# Design review: a minibinder against a GCN5-related N-acetyltransferase

Target sequence: MFTCKTTNMHEDFCALTHALDLELNRRYGKEQALYDKHNVLDPIETALIGYEDNLPVACGCFKKIDDTTVEIKRMFVQPNYRRRGLSSRLLLELHAWAEECGFLYAQLETGKGQPEAIALYTKMGYAVIPNYAPYVGMENSVCMRKVLRS

Starting binder, 77 residues: SSELEAAFEEFLRKLRYIMDNFDPDDEEQAEAREEAVELLEAAYERVMELDPNHDEALFGYAYIIAKYDWVDVVQQR

This is the structural model for those sequences.
């Protein structure tokens, strides 16, 4: 896999996140619409696209949430390219990028309906933490955090 | 509920079977290991039907697929 550092405005990144949104809507329906409002419109300059066979097949990004912490967002791998370690490779690059920028922690939210996501993040050194805003009180949300400089 | 308790005990039995019988890195076991994980998934889904918030099954299943099945797909909300 060849990776490209970019923004969330890149056409390949937008196409991949559109595919991600379609899959989330199939899995979660109307509940997903509430989360979609939180994912929209903020410019993100710390995005990655993964290419395989000259095709954009994987993506992810991070955004700053405070002086020490980034949030990992918009992780996706095209179905035909799954189970090849592409998510792990993207996460390693995002973590290295965030650490180079001076951040100490990465955190994220995922759903209890996604045991595979929880598995990946656990393997990558994330641990479950209490839900943070806006996820406080959301029973189906699992929030996780990793120390970048362990 | 006794139905939930029985479903979770079946899930645990399949989880222990994988841990006792398979090496995640042994390529010769790959097909049998994958079949065992599929059976575990079915048992997990039964627990989720009875209690969608069953954290022990969720994290137990996540542990197995992280160790034995190597999942690369991540989907964020």
């Amino acid at each position: 896999m060849f990776t490209c550092k970019t923004t969330n405005m890149h056409e390949d990144f937008c196409a991949l996140t559109h595919a991600l949104d379609l899959e989330l809507n199939r899995r979660y329906g109307k509940e997903q619409a509430l989360y979609d409002k939180h994912n929209v419109l903020d410019p993100i300059e710390t995005a990655l696209i993964g290419y395989e066979d000259n095709l954009p097949v994987a993506c992810g990004c991070f955004k700053k949430i405070d002086d020490t912490t980034v949030e990992i967002k918009r992780m996706f791998v095209q179905p035909n390219y799954r189970r090849r370690g592409l998510s792990s490779r993207l996460l390693l690059e995002l973590h290295a990028w965030a650490e180079e920028c001076g951040f100490l922690y990465a955190q994220l939210e995922t759903g209890k309906g996604q045991p595979e996501a929880i598995a990946l993040y656990t393997k990558m050194g994330y641990a479950v933490i209490p839900n943070y805003a806006p996820y406080v009180g959301m029973e189906n949300s699992v929030c996780m955090r990793k120390v970048l400089r362990s | 509920s006794s139905e939930l308790e029985a479903a979770f005990e079946e899930f645990l039995r399949k989880l222990r079977y994988i841990m006792d019988n398979f090496d995640p890195d042994d390529e010769e076991q790959a097909e049998a290991r994958e079949e065992a994980v599929e059976l575990l998934e079915a048992a997990y889904e039964r627990v989720m039907e009875l209690d969608p918030n069953h954290d022990e099954a969720l994290f137990g299943y996540a542990y197995i697929i992280a160790k034995y099945d190597w999942v690369d797909v991540v989907q964020q909300r």

## The site

All structures here were computed, and each statement about binding is a prediction from a modelled interface, not a measurement.

The binder's third helix lay against the target helix bearing Pro115, Ile118 and Ala119, with binder Asp55 forming a salt bridge to target Lys112 nearby. The binder then continued as a C-terminal tail. Its base, Asp69 to Asp72, met the target's Arg83–Gly85 loop, and its tip, Gln75 to Arg77, reached target Leu20, Tyr35 and the strand containing Ile72 and Lys73.

## The tail and the helical face

The first variant was D55Q/Q75S/R77H, which, per the model, probably lowered affinity sharply relative to the start. It neutralised the helix 3 partner of target Lys112, shortened the tail residue resting on target Leu20, and replaced the arginine hydrogen-bonded to target Tyr35. No reliable pose emerged, and the loss could not be assigned to any one edit.

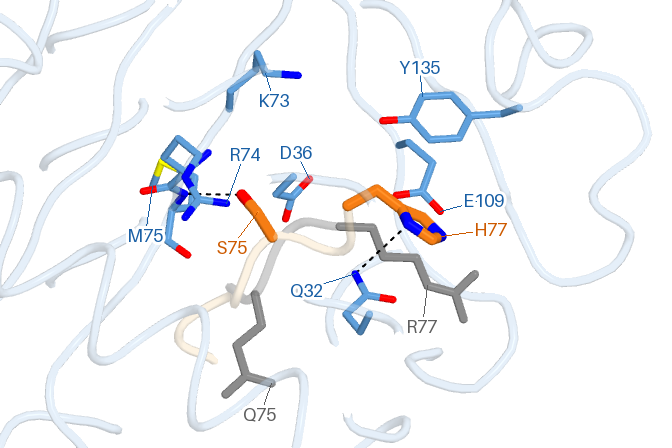
Binder edits Q75S/R77H, with old side chains in gray, new ones in orange, and target residues including Gln32, Arg74 and Glu109 in blue. Each close-up shows one of several predicted models, with close polar atoms joined by dashes; the description keeps to bonds found in a majority of the models.

The verdict on Y44L/D72E/Q76M was greatly reduced predicted binding. Binder Tyr44, in helix 2, had touched target Pro115. In the tail, Asp72 had hydrogen-bonded to the target's Arg83–Gly85 backbone and Gln76 to its Ile72 backbone. Glutamate's extra length and methionine's lack of an amide could have disrupted those bonds, but the modelled complex was too uncertain to tell.

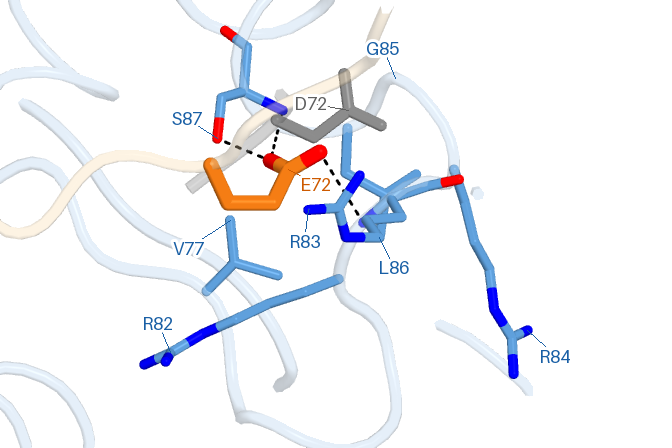
Binder edit D72E with target Val77 and the stretch from Arg82 to Ser87.

If tested, F59I/Q75F would be expected to fall behind the start, still the best design so far. Binder Phe59, in helix 3, had lain against target Ile118, Val128 and Val142, and binder Gln75 against target Leu20. The variant took an aromatic ring from the helix and added one to the tail. It could not be placed with confidence, leaving the cause open.

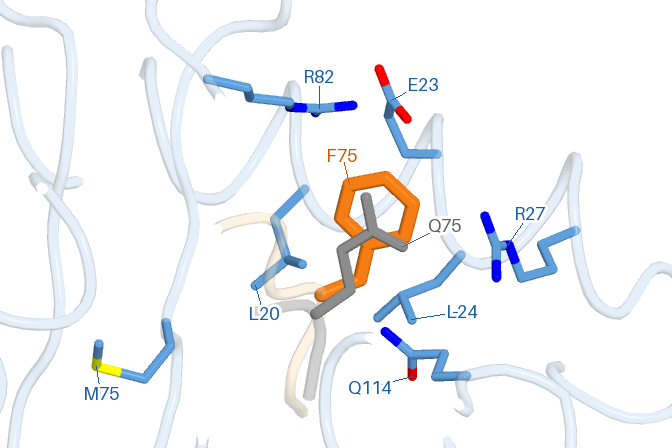
Binder edit Q75F with target Leu20, Glu23, Arg27 and Gln114.

Benchmarked against the start, A62V/R77N ranked far higher for predicted binding and became the best design so far. In helix 3, Val62 kept alanine's contacts with target Ile118 and Ala119 and also reached Pro115. At the binder's tip, Asn77 gave up target Tyr35 for a hydrogen bond to target Gln32 and a backbone pairing with target Arg74. Fuller packing of the nonpolar patch by valine was a plausible contributor, although neither edit was tried alone. The gain came despite binder Glu41 approaching the like-charged target Glu116.

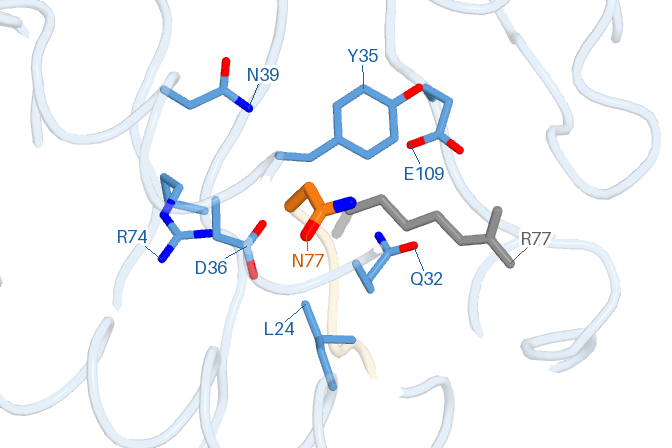
Binder edit R77N with target Gln32, Tyr35 and Arg74.

For N53D/D55H, the computed change in binding was a large decrease. Binder Asn53, in the loop before helix 3, had only grazed target Lys112, Glu139 and Asn140, whereas binder Asp55 held the salt bridge to that lysine. Moving the negative charge into the loop apparently did not replace the bridge, though there was no dependable pose to check this against.

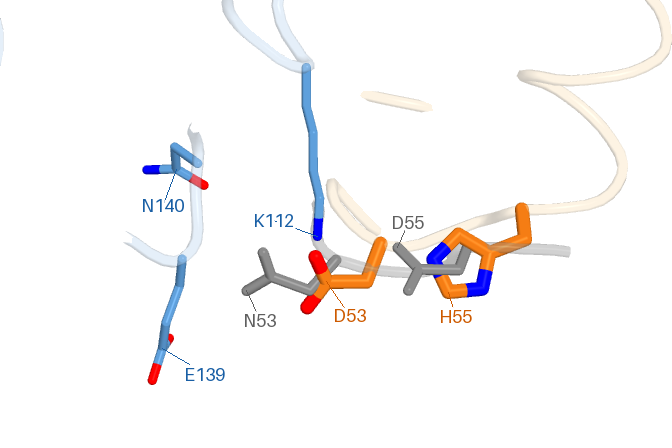
Binder edits N53D/D55H with target Lys112, Glu139 and Asn140.

## Along the tail, from base to tip

Next came Q76R/N77D, and predicted affinity worsened. Binder Gln76 had been hydrogen-bonded to target Tyr121 and to the backbone of target Ile72, Arg74, Met75 and Glu109. Arginine left that network for target Tyr28, Gln32 and Tyr35. Binder Asp77 gained a salt bridge with target Arg74, but the new charge pair seemingly could not make up for the bonds lost next door.

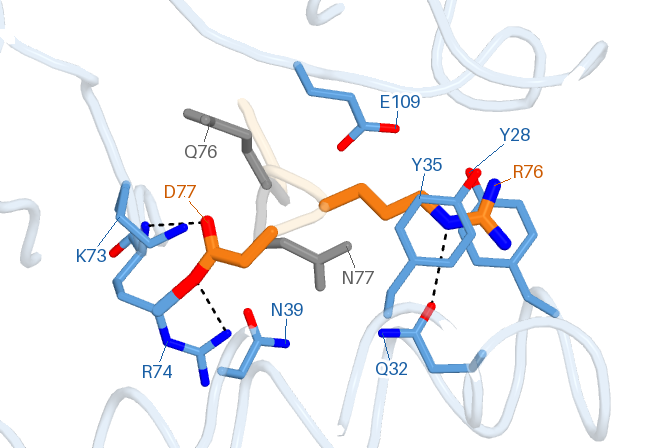
Binder edits Q76R/N77D with target Tyr28, Gln32, Tyr35 and Arg74.

According to the model, D69A/Q75I/N77R probably raised affinity, and it was carried forward along with Val62. Binder Ile75 kept glutamine's packing against target Glu23 and Phe76 and added Leu20 and Arg27, a surface whose ring and aliphatic carbons can suit a nonpolar side chain. The restored binder Arg77 retained the backbone pairing with target Arg74, lay against target Leu24 and Tyr35, and formed a salt bridge with target Glu109. Binder Ala69 gave up the bridge to target Arg83, while the unedited binder Val73 gained contact with target Ser87 and Ala117. The credit belonged to the edits as a group.

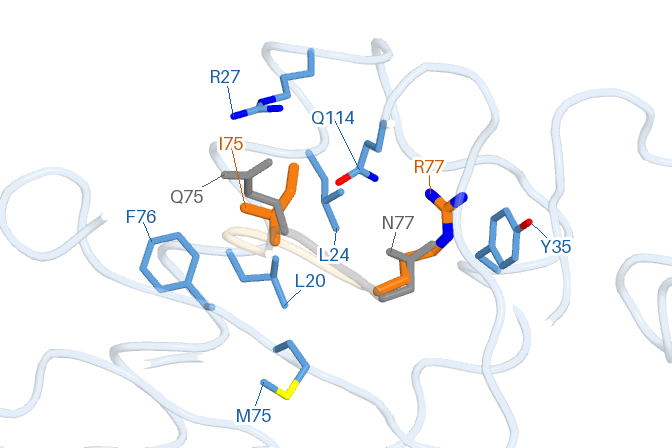
Binder edits Q75I/N77R with target Leu20, Leu24, Arg27, Tyr35 and Phe76.

The computed verdict on D72I was much weaker binding. Binder Asp72 had hydrogen-bonded to target Ser87 and the backbone of target Arg83. Isoleucine's side chain can do neither, and it rested on target Leu120 instead. Neighbouring binder Val73 also lost its hold on target Ser87, Ala117 and Leu120. This single edit suggested that the aspartate both gripped the target loop and positioned the next part of the tail.

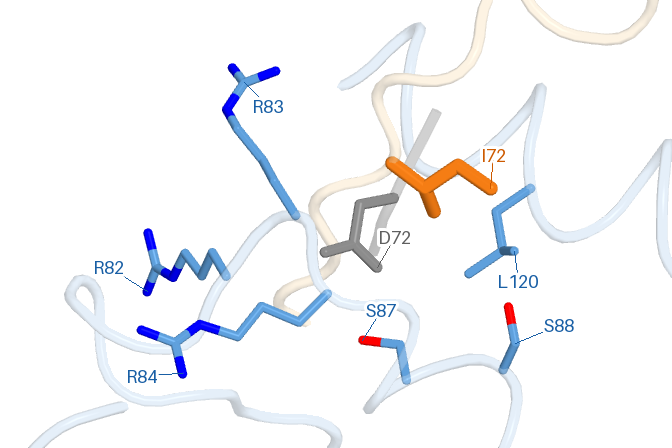
Binder edit D72I with target Arg83, Ser87 and Leu120.

V73A/Q76V would be expected to trail the best design so far in a test. Binder Ala73 preserved valine's contacts with target Ser87, Ala117 and Leu120 but no longer reached Tyr121. Binder Val76 lost glutamine's hydrogen bonds to target Ile72, Met75 and Tyr121 and merely brushed Glu109. As with Q76R, leaving that polar network accompanied a predicted loss, though again a second edit was present.

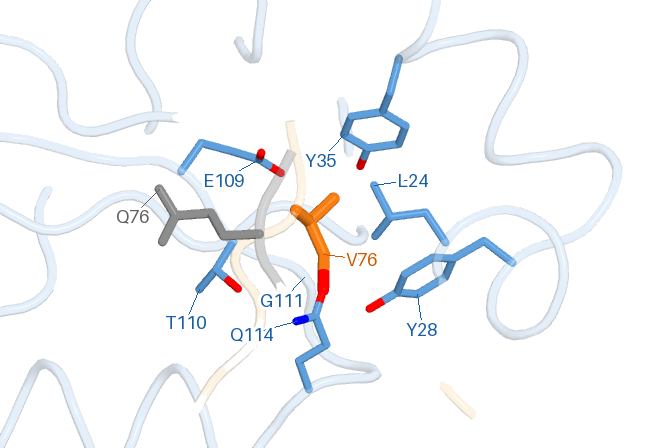
Binder edit Q76V with target Tyr28, Tyr35, Glu109 and Gln114.

Predicted binding for V73K/I75V/R77Y showed a steep decrease. Binder Lys73 left the nonpolar patch at target Ala117, Leu120 and Tyr121 and sat near target Arg27 and Arg82, where repulsion was likely. The smaller binder Val75 kept only target Leu20 and Glu23. Binder Tyr77 still paired with the backbone of target Arg74, but lay against target Glu109 and Thr110 without a salt bridge. Any of these changes could have contributed.

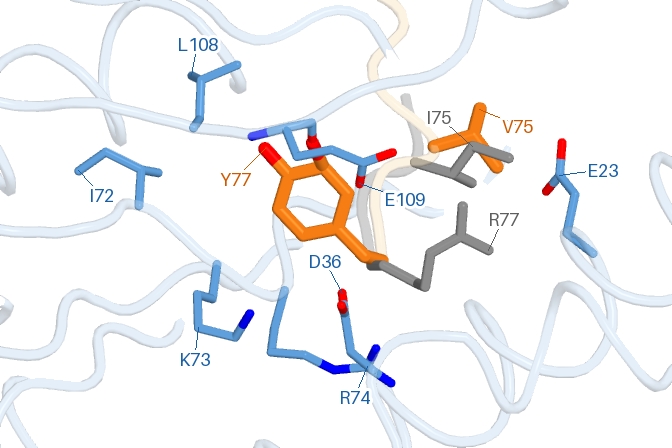
Binder edits I75V/R77Y with target Glu23, Arg74 and Glu109.

Set against the best design so far, R77L ranked lower for modelled binding. Leucine kept the contact with target Leu24 and the backbone pairing with target Arg74, but lost target Tyr35 and the salt bridge to target Glu109. Because the edit stood alone, it suggested that arginine's reach and charge added something beyond nonpolar packing in this arrangement of the tail.

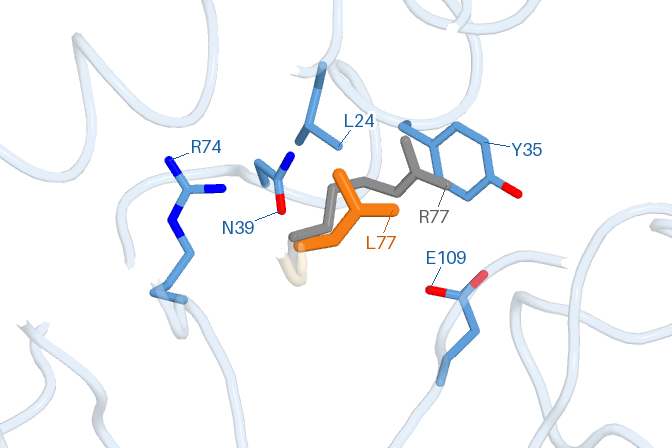
Binder edit R77L with target Leu24, Tyr35, Arg74 and Glu109.

## Helix 3 and the adjoining tail

With I65M/A66D/I75M, predicted affinity worsened greatly. In helix 3, Ile65 had covered target Pro115, Glu116 and Ala119, and binder Ala66 had sat against target Ala119 and Lys123. The variant exchanged branched isoleucines for flexible methionines in both helix and tail, and put a charge in alanine's place. The nearby target lysine apparently did not rescue it, but no trustworthy pose was available to separate the effects.

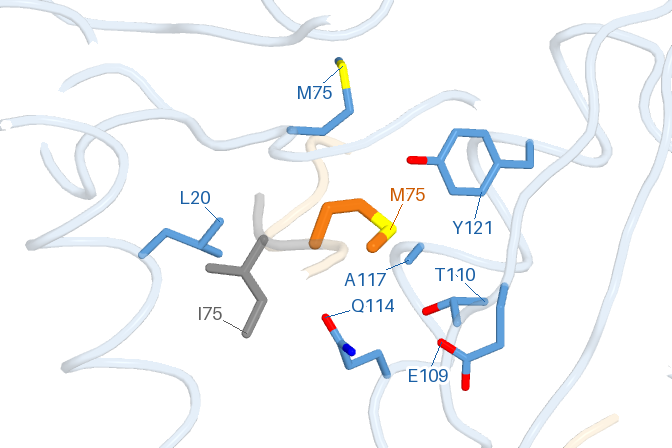
Binder edit I75M with target Leu20, Met75, Gln114 and Tyr121.

Per the model, I65P probably cut affinity by a large margin. The complex could not be modelled reliably, so the fate of the packing against target Pro115, Glu116 and Ala119 was unknown. Proline lacks the backbone NH needed for helical hydrogen bonding, and it may have distorted helix 3 just before the tail.

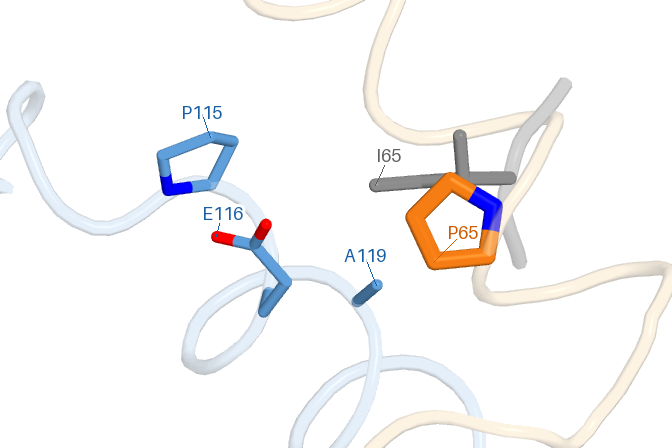
Binder edit I65P with target Pro115, Glu116 and Ala119.

The verdict on V73A/I75Q was reduced binding in the model. Of valine's partners, binder Ala73 kept only target Ala117. Binder Gln75 made hydrogen bonds to target Glu23 and Arg27 but lost the packing against target Phe76 and Gln114. The added polar bonds seemed not to compensate for the thinner nonpolar contact across the two positions.

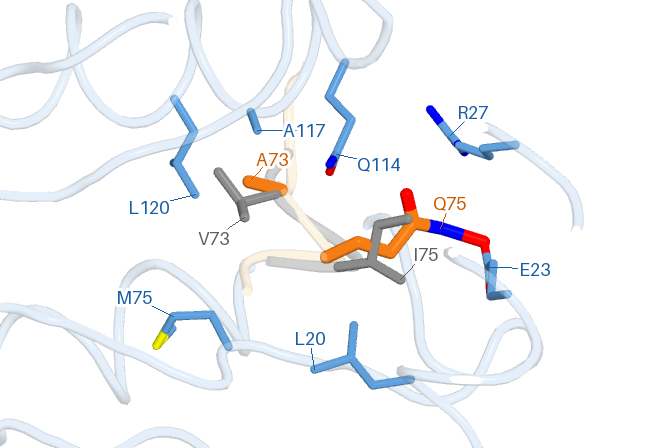
Binder edits V73A/I75Q with target Glu23, Arg27, Ala117 and Leu120.

In a test, A69N/D72H/I75Y would be expected to finish far behind the best design so far. Binder Asn69 gained a hydrogen bond to target Lys123, but binder His72 only leaned on target Arg83, without aspartate's hydrogen bonds. Binder Tyr75 made just glancing contacts, perhaps because its ring was too large for the space isoleucine had filled. The result agreed with D72I without isolating that position.

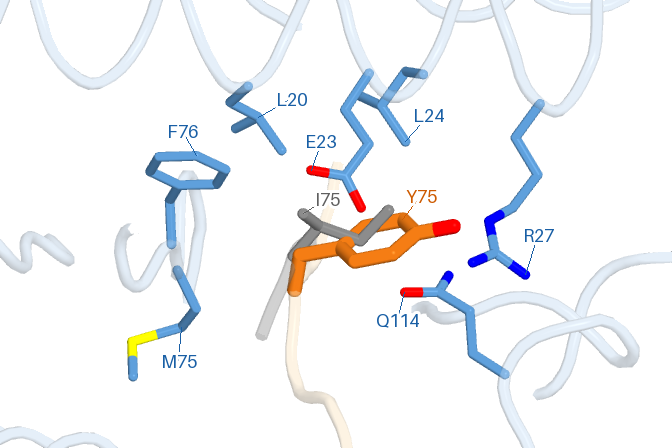
Binder edit I75Y with target Leu20, Arg27, Met75, Phe76 and Gln114.

Compared with the best design so far, Y61M ranked lower for predicted binding. Both side chains touched target Pro115 from helix 3, so that contact alone did not explain the result, although aromatic rings often stack well on proline. Elsewhere, binder Ala66 lost target Ala119 and Lys123, while binder Glu34 and Tyr44 gained contacts, hinting at a shift in how the helices sat.

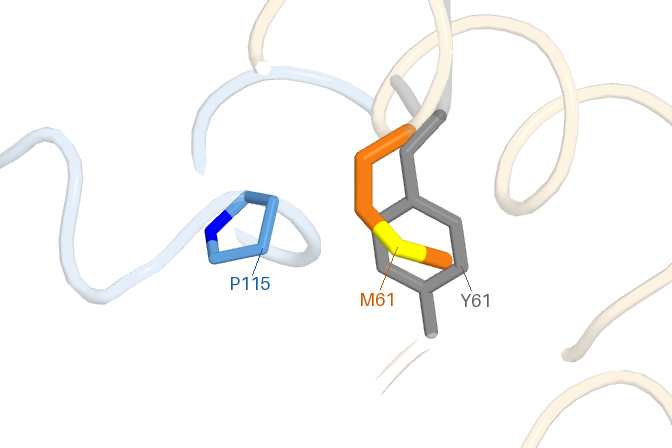
Binder edit Y61M with target Pro115.

The modelled change in binding for D55N/A66T/V71M was a large decrease. Binder Asn55 reduced the salt bridge with target Lys112 to a hydrogen bond, and binder Thr66 kept target Lys123 but lost Ala119. In the tail, Met71 lay against target Glu116, whereas valine had met target Ala119 and Leu120. Binder Asp72 and Val73 also lost their respective bonds to target Arg83 and Ser87, so the bulkier residues may have displaced the base of the tail.

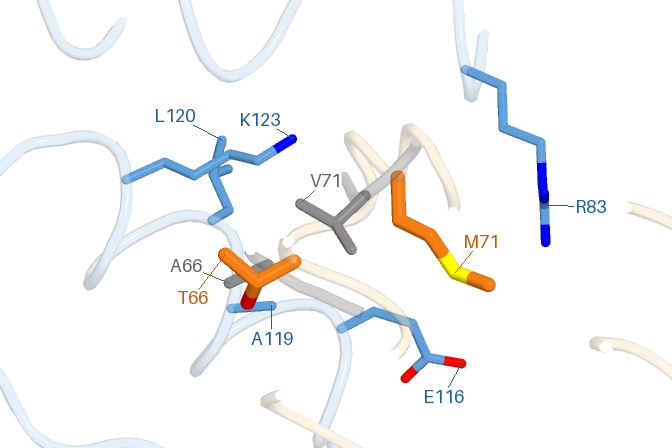
Binder edits A66T/V71M with target Glu116, Ala119, Leu120 and Lys123.

L58Y/W70D/V73A followed, and predicted affinity fell steeply. The variant enlarged the helix 3 residue lying against target Lys112, replaced the tryptophan on target Arg83 with a small acid, and trimmed the valine on target Ala117, Leu120 and Tyr121. Crowding in the helix and lost packing in the tail were both possible, but the pose was too uncertain to distinguish them.

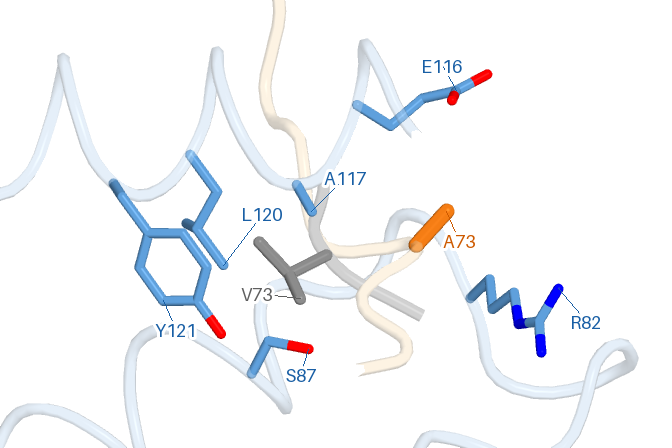
Binder edit V73A with target Ser87, Ala117, Leu120 and Tyr121.

By the model's estimate, I65L probably boosted affinity, and it was kept. Leucine touched the same target residues as isoleucine, Pro115, Glu116 and Ala119, so the local contacts did not explain the gain. Leucine generally suits a helix better than β-branched isoleucine, an interpretation consistent with the proline result. Farther away, binder Arg77 gained a hydrogen bond to target Gln32, while binder Ala66 lost contact with target Lys123.

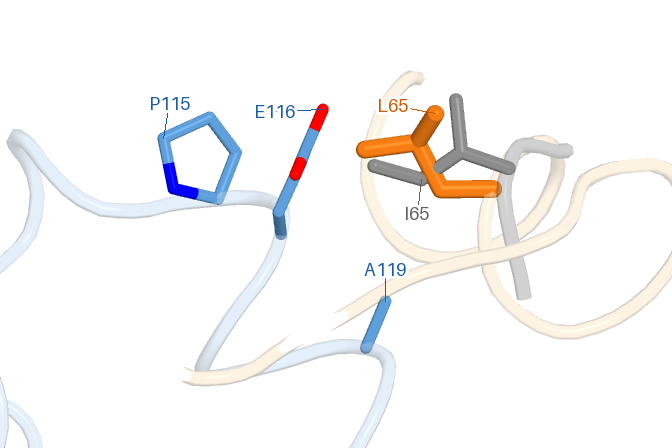
Binder edit I65L with target Pro115, Glu116 and Ala119.

## The whole interface

The best design overall carried A62V/I65L/D69A/Q75I, with position 77 back at its original arginine. It ranked far above the start for predicted binding, and its interface was modelled with confidence.

Final binder: SSELEAAFEEFLRKLRYIMDNFDPDDEEQAEAREEAVELLEAAYERVMELDPNHDEALFGYVYILAKYAWVDVVIQR

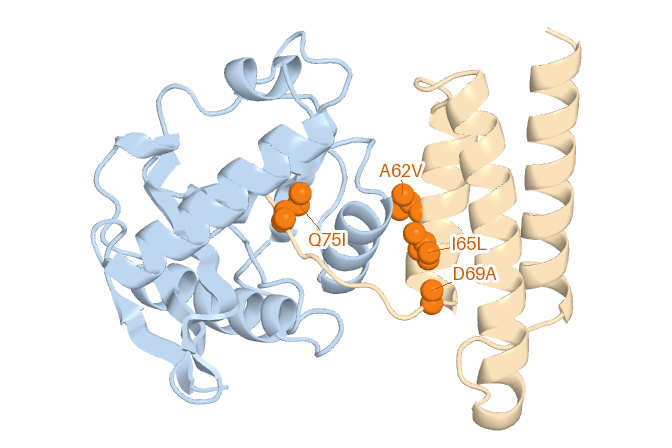
The final complex, with the target in pale blue, the binder in pale orange and side chains that differ from the start as orange spheres.

## What this target wants from a binder

On helix 3, the predictions favored a nonpolar face over target Pro115, Ile118 and Ala119, built from binder Leu58, aromatic Tyr61, Val62, Leu65 and a small Ala66. At its edge they favored an acid at binder position 55, opposite target Lys112.

In the tail, they favored binder Trp70 against the target's Arg83 loop, with a short hydrogen-bond acceptor, Asp72, between compact valines at 71 and 73. Toward the tip, they favored binder Ile75 against target Leu20 and Phe76, binder Gln76 bonding to the target backbone, and a long, positive Arg77 reaching target Glu109. Single edits supported the choices at binder positions 61, 65, 72 and 77, while the others rested on combined edits and modelled contacts.

The predictions most directly disfavored proline at binder position 65 and nonpolar isoleucine at 72, followed by methionine at 61 and leucine at 77. With less certainty, they argued against removing the charge at 55, putting a positive charge at 73, placing an aromatic ring at 75, or trading away the hydrogen bonds of Gln76.